User: The target is an RND transporter from Burkholderiales, possibly just one domain of it.

Target sequence: MGNMESGEMGKMDHGAMGQQSSSMIPGEVKKIQKDTGKITLKHGPMKDLNMPAMTMVFRVKDPAMLSNIKVGDQVNFMAEKANGALVVTAIEVAK

Starting nanobody, numbered sequentially rather than by an antibody scheme: QVQLQESGGGLVQPGGSLRLSCAASGTDIEDDFMGWYRQAPGKERELVASIDNDGDTSYAESVEGRFTISRDNVKNTLYLQMNSLKPEDTAMYYCRDMITDSWGQGTQVTVSS

Predicted starting complex, target first:
């Protein structure tokens, strides 16, 4: 599976959360709710939101993102603010 | 224009309780991702509790089990119930609409014996 090695960090769109930092956030999967498209992550600090390391409920942009992830996995993810919540836009199991 | 006004801060003894309120106008807070932040002297402003539009709540580890975020959609008001307060909870507390990046003016909570 490909990481965020793509040119999306280039000239495309400046507005995406984490685009300026070019970093994914580390996290541990604590709960998965496939029926509602939610994932609970114990995540590292998210400085763009003044958020310390904490455990938080996220929505996923595409339910298919949850297919190969299970509770206890160490992941790297990106998220944005949308639709009244935090939404995971990219997630992958850490290698 | 989103406007947020906090109230309910004050001086309280360790082990005590306070309830903070954040009256909102210019948005329906039930549709937004809302949070309570705090800033202690010499520290960065940090999120302590949040609630999304589905009502899912999250808490910083330092306050989990002691603080409860909630909202009253009729009054368009966000709350933070703070129990078992400790001197470490002393800070200026801010309400934030995290979608619009609107902040209240803050309300001071001081926990001292």
């Amino acid at each position: 599976m490909g990481n965020m090695e793509s040119g999306e960090m280039g000239k495309m769109d400046h507005g995406a959360m984490g685009q300026q930092s070019s970093s994914m956030i580390p996290g541990e999967v604590k709960k998965i709710q496939k029926d509602t498209g939610k994932i609970t992550l114990k995540h590292g600090p998210m400085k763009d939101l003044n958020m310390p390391a904490m455990t938080m409920v996220f929505r996923v942009k595409d339910p298919a993102m949850l297919s190969n992830i299970k509770v206890g996995d160490q992941v790297n993810f990106m998220a944005e603010k949308a639709n009244g919540a935090l939404v995971v836009t990219a997630i992958e199991v850490a290698k | 224009q989103v406007q947020l006004q906090e109230s309910g801060g004050g001086l309280v003894q360790p082990g005590g309780s306070l309830r903070l309120s954040c009256a909102a106008s210019g948005t329906d807070i039930e549709d937004d991702f809302m949070g309570w932040y705090r800033q202690a002297p010499g520290k960065e402003r940090e999120l302590v509790a949040s609630i999304d539009n589905d009502g899912d709540t999250s808490y910083a580890e330092s306050v989990e089990g002691r603080f409860t975020i909630s909202r009253d959609n009729v009054k368009n008001t966000l709350y933070l119930q703070m129990n078992s307060l400790k001197p470490e909870d002393t800070a200026m507390y801010y309400c934030r609409d995290m979608i619009t990046d609107s902040w209240g003016q803050g309300t001071q909570v001081t926990v001292s014996s």

Where is the site?

Advisor: It spans the target's strand residues K38, M54 to V57, R59, K81, A82, A85 and L86, and loop residues L49 to P52, N83 and G84. All structures and outcomes here are computed, not measured.

User: Are the nanobody substitutions D52->S, D56->Q and Y59->L deleterious to binding?

Advisor: Yes, severely, as predicted. In CDR2, D52 and D56 form salt bridges with target R59 and K38, while Y59 is peripheral. The variant has no reliable pose, perhaps because both bridges go together.

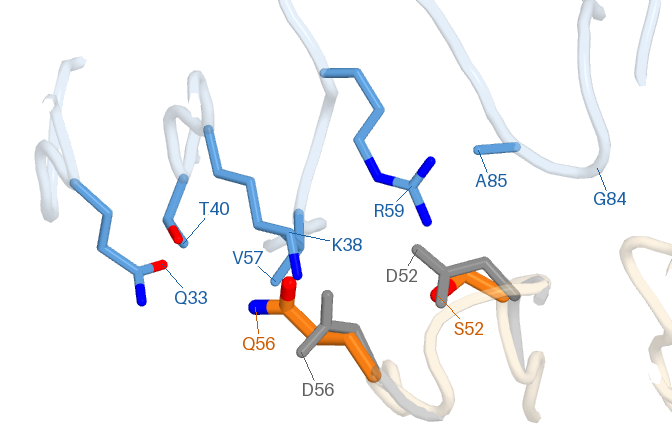
D56->Q and D52->S overlaid on the earlier pose near target K38 and R59, with old side chains gray, new ones orange and target residues blue. Only one of the repeated predictions is pictured each time, with dashes for its possible hydrogen bonds; the text follows the consensus of the predictions, so the two can differ.

User: How would you describe the impact of D52->S with N53->Q?

Advisor: Very negative, the prediction suggests. N53 hydrogen-bonds to target R59 and the N83 and G84 backbone. Longer glutamine may not fit there, but no dependable pose emerges to check.

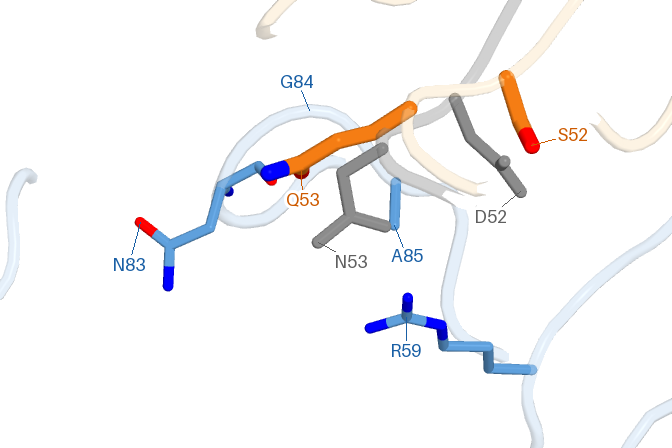
N53->Q and D52->S near target R59, N83 and G84.

User: Identify the impact of D32->E and S58->A on binding strength.

Advisor: Predicted strength increases, making this the baseline. CDR1 position 32 only grazes target G84 either way. A58 gives up serine's hydrogen bond to the target V57 backbone but still rests against M56, whose greasy side chain may prefer a methyl group.

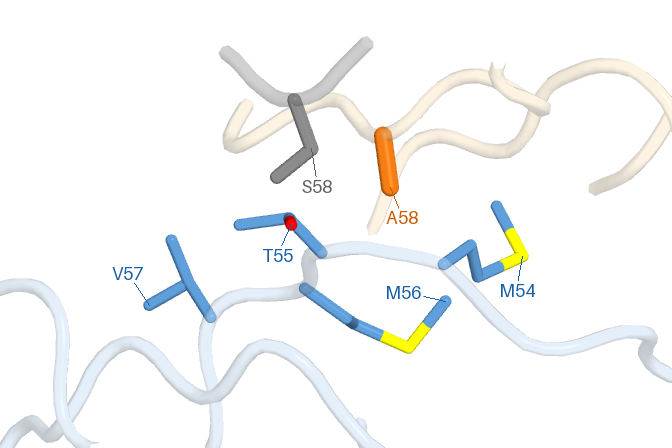
S58->A beside target M56 and V57.

User: Categorise D56->L with M98->H by effect on affinity.

Advisor: Strongly affinity-reducing in the prediction, with no trustworthy pose. Leucine cannot replace D56's salt bridge to target K38. CDR3's M98 binds target K81 through its backbone, which histidine could also do, so that contact reveals little.

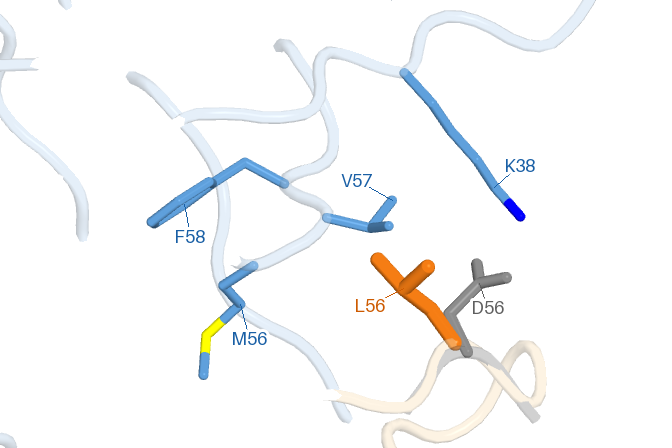
D56->L overlaid on the earlier pose near target K38 and V57.

User: Is binding preserved, improved or reduced following D31->I and D52->A?

Advisor: Predicted binding is reduced. Position 31 stays marginal. A52 still touches target A85 but cannot pair with R59, and binder D54 stops packing against that arginine, which may contribute.

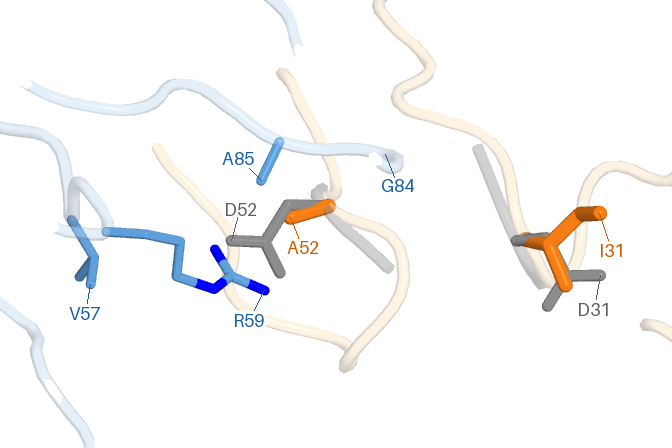
D52->A and D31->I near target R59, G84 and A85.

User: Do E32->S, F33->L and A58->S give the target a stronger partner than the baseline?

Advisor: No, a much weaker one, as modelled. In CDR1, the smaller L33 keeps target A85 and L86 but loses M56 and G84. S58 regains its bond to target V57, and position 32 stays peripheral. No substitution can be blamed alone.

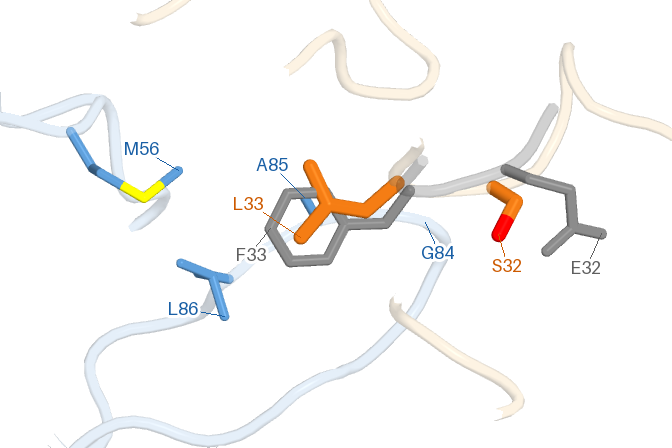
F33->L and E32->S near target M56, G84, A85 and L86.

User: Are D31->E, F33->L and N53->S deleterious?

Advisor: No, they are predicted to be advantageous, and become the baseline. S53 keeps asparagine's hydrogen bonds and adds another to the target G84 backbone, suggesting a small hydroxyl suits this loop. E31 hardly engages. The gain comes despite L33's reduced packing and the loss of binder D52's bridge to target R59.

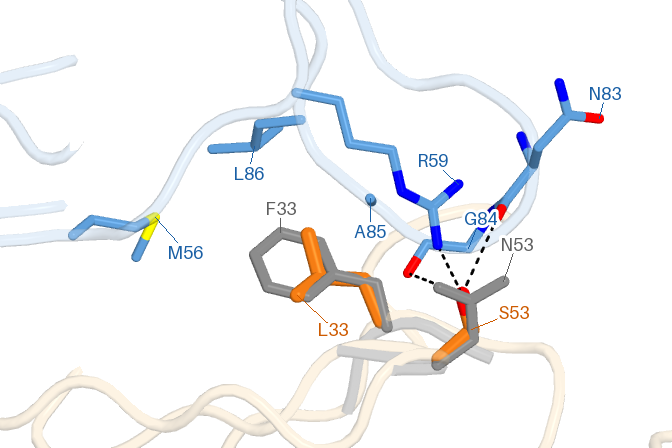
N53->S and F33->L near target R59, N83, G84 and L86.

User: What is the impact of L33->F, D52->Y, S53->D and D101->N?

Advisor: Most likely very negative, with no credible pose predicted. Tyrosine may crowd target A85, aspartate cannot donate serine's side-chain hydrogen bonds, and N101 lacks the charge that pairs with target K81.

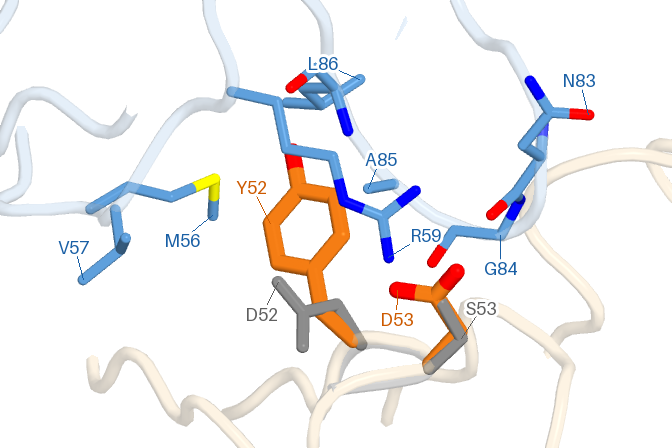
D52->Y and S53->D overlaid on the earlier pose near target R59, G84 and A85.

User: What do D54->Y, D56->Y, Y59->R and I99->L do to binding strength?

Advisor: Computed strength decreases. The tyrosines lie against target K38 and R59, but the aspartates' salt bridges vanish, as does binder S53's bond to R59. L99 withdraws from target K81 and G84, while position 59 stays marginal. Packing seems a poor replacement for charge here.

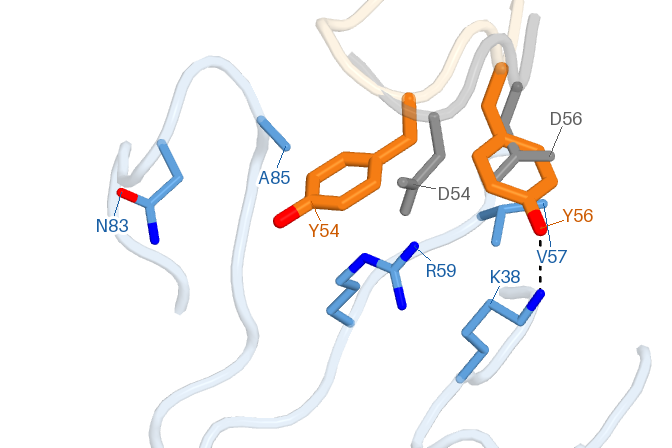
D54->Y and D56->Y near target K38, V57 and R59.

User: How would you categorise E31->D, E32->T, A58->S and I99->M?

Advisor: Affinity-reducing, by prediction. M99 adds target A82 to its contacts and S58 bonds to V57 again, but binder R96 loses a hydrogen bond to the target L49 backbone. Positions 31 and 32 remain peripheral, and the cause is unclear.

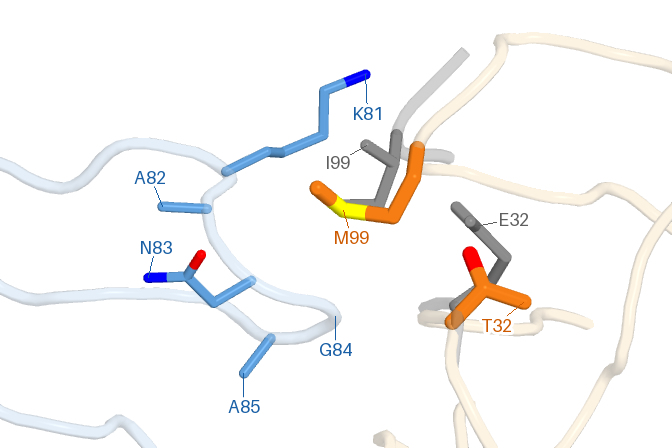
I99->M and E32->T near target K81, A82 and G84.

User: Is binding preserved, improved or reduced after L33->F and M98->I?

Advisor: Preserved, in the model, so the baseline stays. F33 adds contacts with target M51, M56 and G84 without evident benefit, and I98 keeps the backbone bond to target K81.

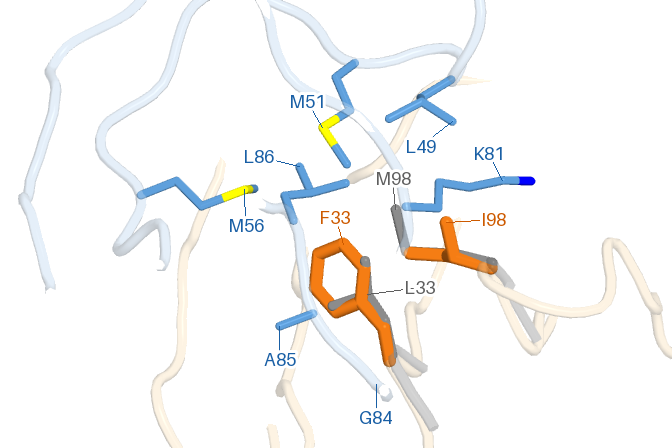
L33->F and M98->I near target M51, M56 and K81.

User: Do E32->Q, D56->E, M98->I and I99->M make a stronger partner?

Advisor: Yes, a stronger predicted partner, and the new baseline. E56 retains the target K38 bridge and V57 packing, I98 retains its backbone bond, and Q32 stays peripheral. Binder L33 loses target A85. M99's added reach to target A82 may help, though it also appears in a weaker variant.

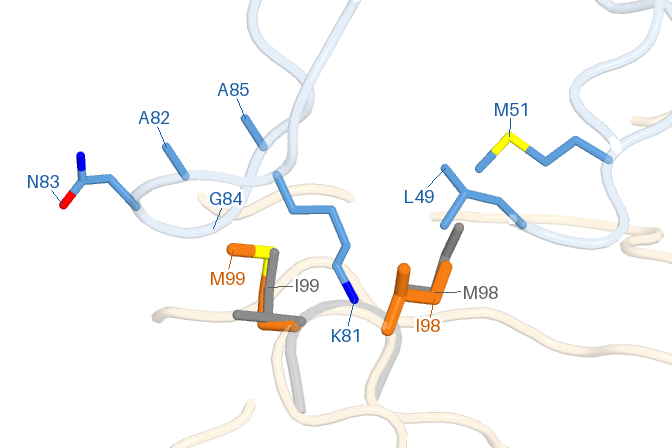
I99->M and M98->I near target K81, A82 and G84.

User: Are L33->F, S50->D and I98->T deleterious?

Advisor: Yes, the predicted loss is large. F33 and T98 gain contact with target M51, but D50 puts a charge near M51 and M56. Binder framework residues Y37 and R45 lose their hold on target L49 and N50, suggesting that added polarity unsettles this hydrophobic patch.

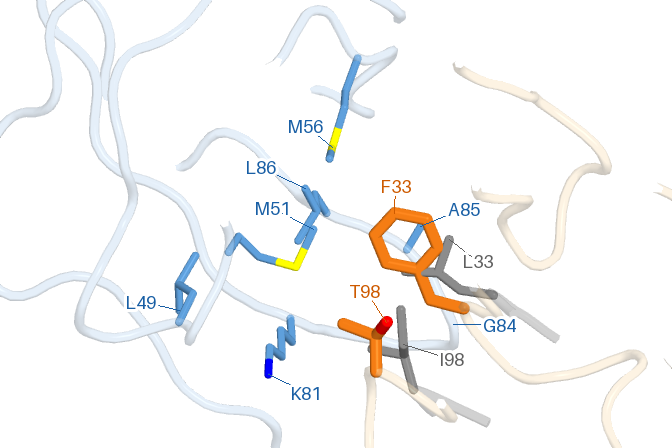
L33->F and I98->T near target L49, M51 and K81.

User: Describe the impact of L33->Y, S53->T, Y59->N and I98->T.

Advisor: Strongly negative, most likely, as no convincing pose is predicted. Threonine's extra methyl might disturb S53's bonds to target N83 and G84, and position 98 again turns polar, but the effects cannot be separated.

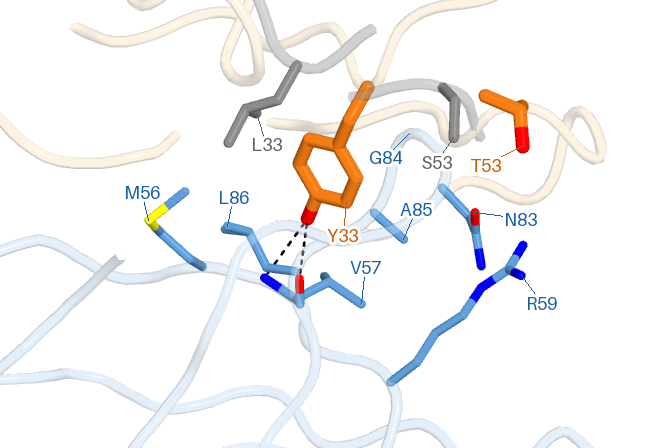
S53->T and L33->Y near target N83, G84 and L86.

User: Identify the effect of E31->D, Q32->L, S50->I and E56->N on binding strength.

Advisor: Predicted strength is essentially unaffected, and the baseline stands. N56 loses the target K38 bridge, while I50 settles against target M56 and binder L33 gains target G84 and A85. That packing may offset the lost charge. Positions 31 and 32 stay marginal.

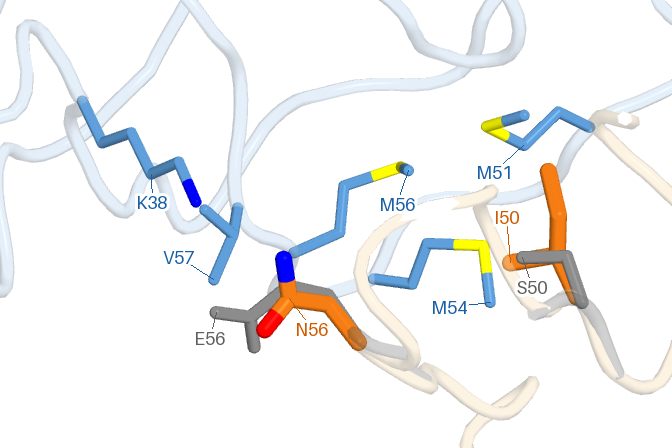
E56->N and S50->I near target K38 and M56, with the old binder overlaid on the new pose.

User: Categorise D52->Y, D54->E, E56->D and Y59->W.

Advisor: Sharply affinity-reducing, as computed. Both acids keep their bridges and W59 stays peripheral. Y52 reaches beyond target A85 to M56, V57 and L86, but binder S53 loses hydrogen bonds to target R59 and G84. The bulky ring may displace its neighbour.

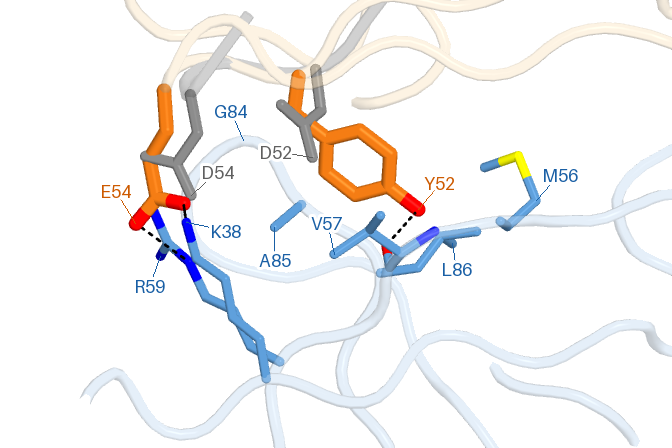
D52->Y and D54->E near target K38, M56, V57 and R59.

User: Is binding preserved, improved or reduced with Q32->N and I98->D?

Advisor: Greatly reduced, in the prediction. Position 32 still only brushes the target. D98 trades its backbone bond for a salt bridge with target K81, yet binder Y37 loses target L49 and N50, and binder L33 loses L86. A charge here probably disrupts the surrounding packing.

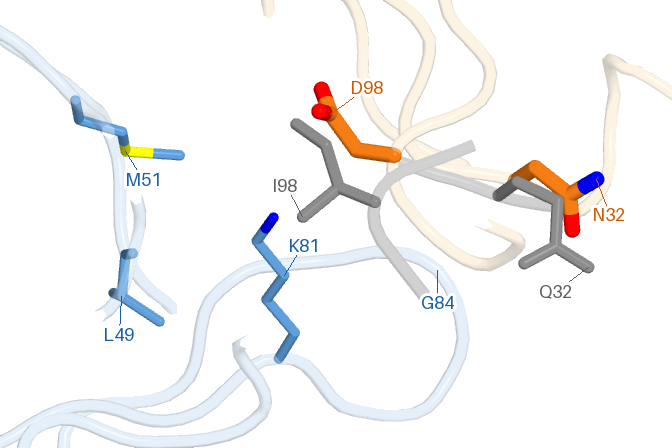
I98->D and Q32->N near target L49, M51 and K81.

User: Do Q32->T, D52->N and E56->D give a stronger partner?

Advisor: No, an equivalent one is predicted, so they are not kept. N52 touches target A85 as aspartate does, D56 keeps the target K38 bridge, and T32 stays peripheral. Charge at 52 appears dispensable in this baseline.

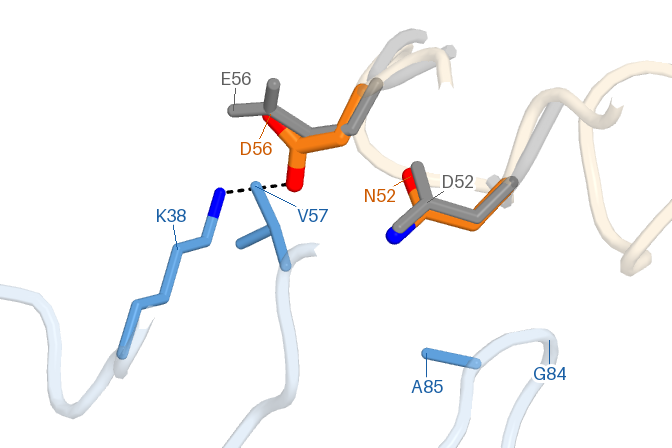
D52->N and E56->D near target K38, V57 and A85.

User: Which design is best overall, and what does this target want?

Advisor: The baseline from round 12, predicted to bind far better than the start. It carries D31->E, D32->Q, F33->L, N53->S, D56->E, S58->A, M98->I and I99->M.

Final sequence: QVQLQESGGGLVQPGGSLRLSCAASGTDIEEQLMGWYRQAPGKERELVASIDSDGETAYAESVEGRFTISRDNVKNTLYLQMNSLKPEDTAMYYCRDIMTDSWGQGTQVTVSS

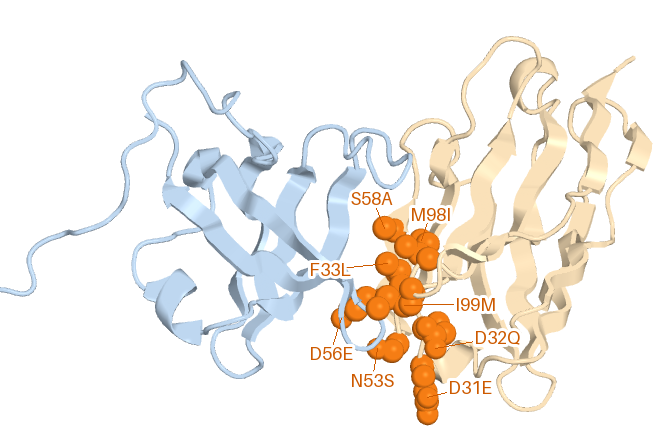
The final complex, with the target pale blue, the binder pale orange and changed side chains as orange spheres.

Although substitutions always come in groups, the predictions favor a recognisable pattern. In CDR2, they favor serine at 53 for the target's N83 and G84 backbone, aspartate at 54 for K38 and R59, and usually an acid at 56 for K38. Aspartate or asparagine suits 52, and alanine suits 58, against target M56.

They also favor leucine or phenylalanine at 33 against target L86, isoleucine or methionine at 98, and a hydrophobic 99, such as methionine, against target K81 to G84. Binder Y37, R45 and L47 hold the target's loop around N50, while 31 and 32 hardly touch the target.

The predictions argue against bulk at 52, polar or charged side chains at 98, and removing both acids at 54 and 56. Extra contacts do not appear worth loosening S53's hydrogen bonds or the framework's grip.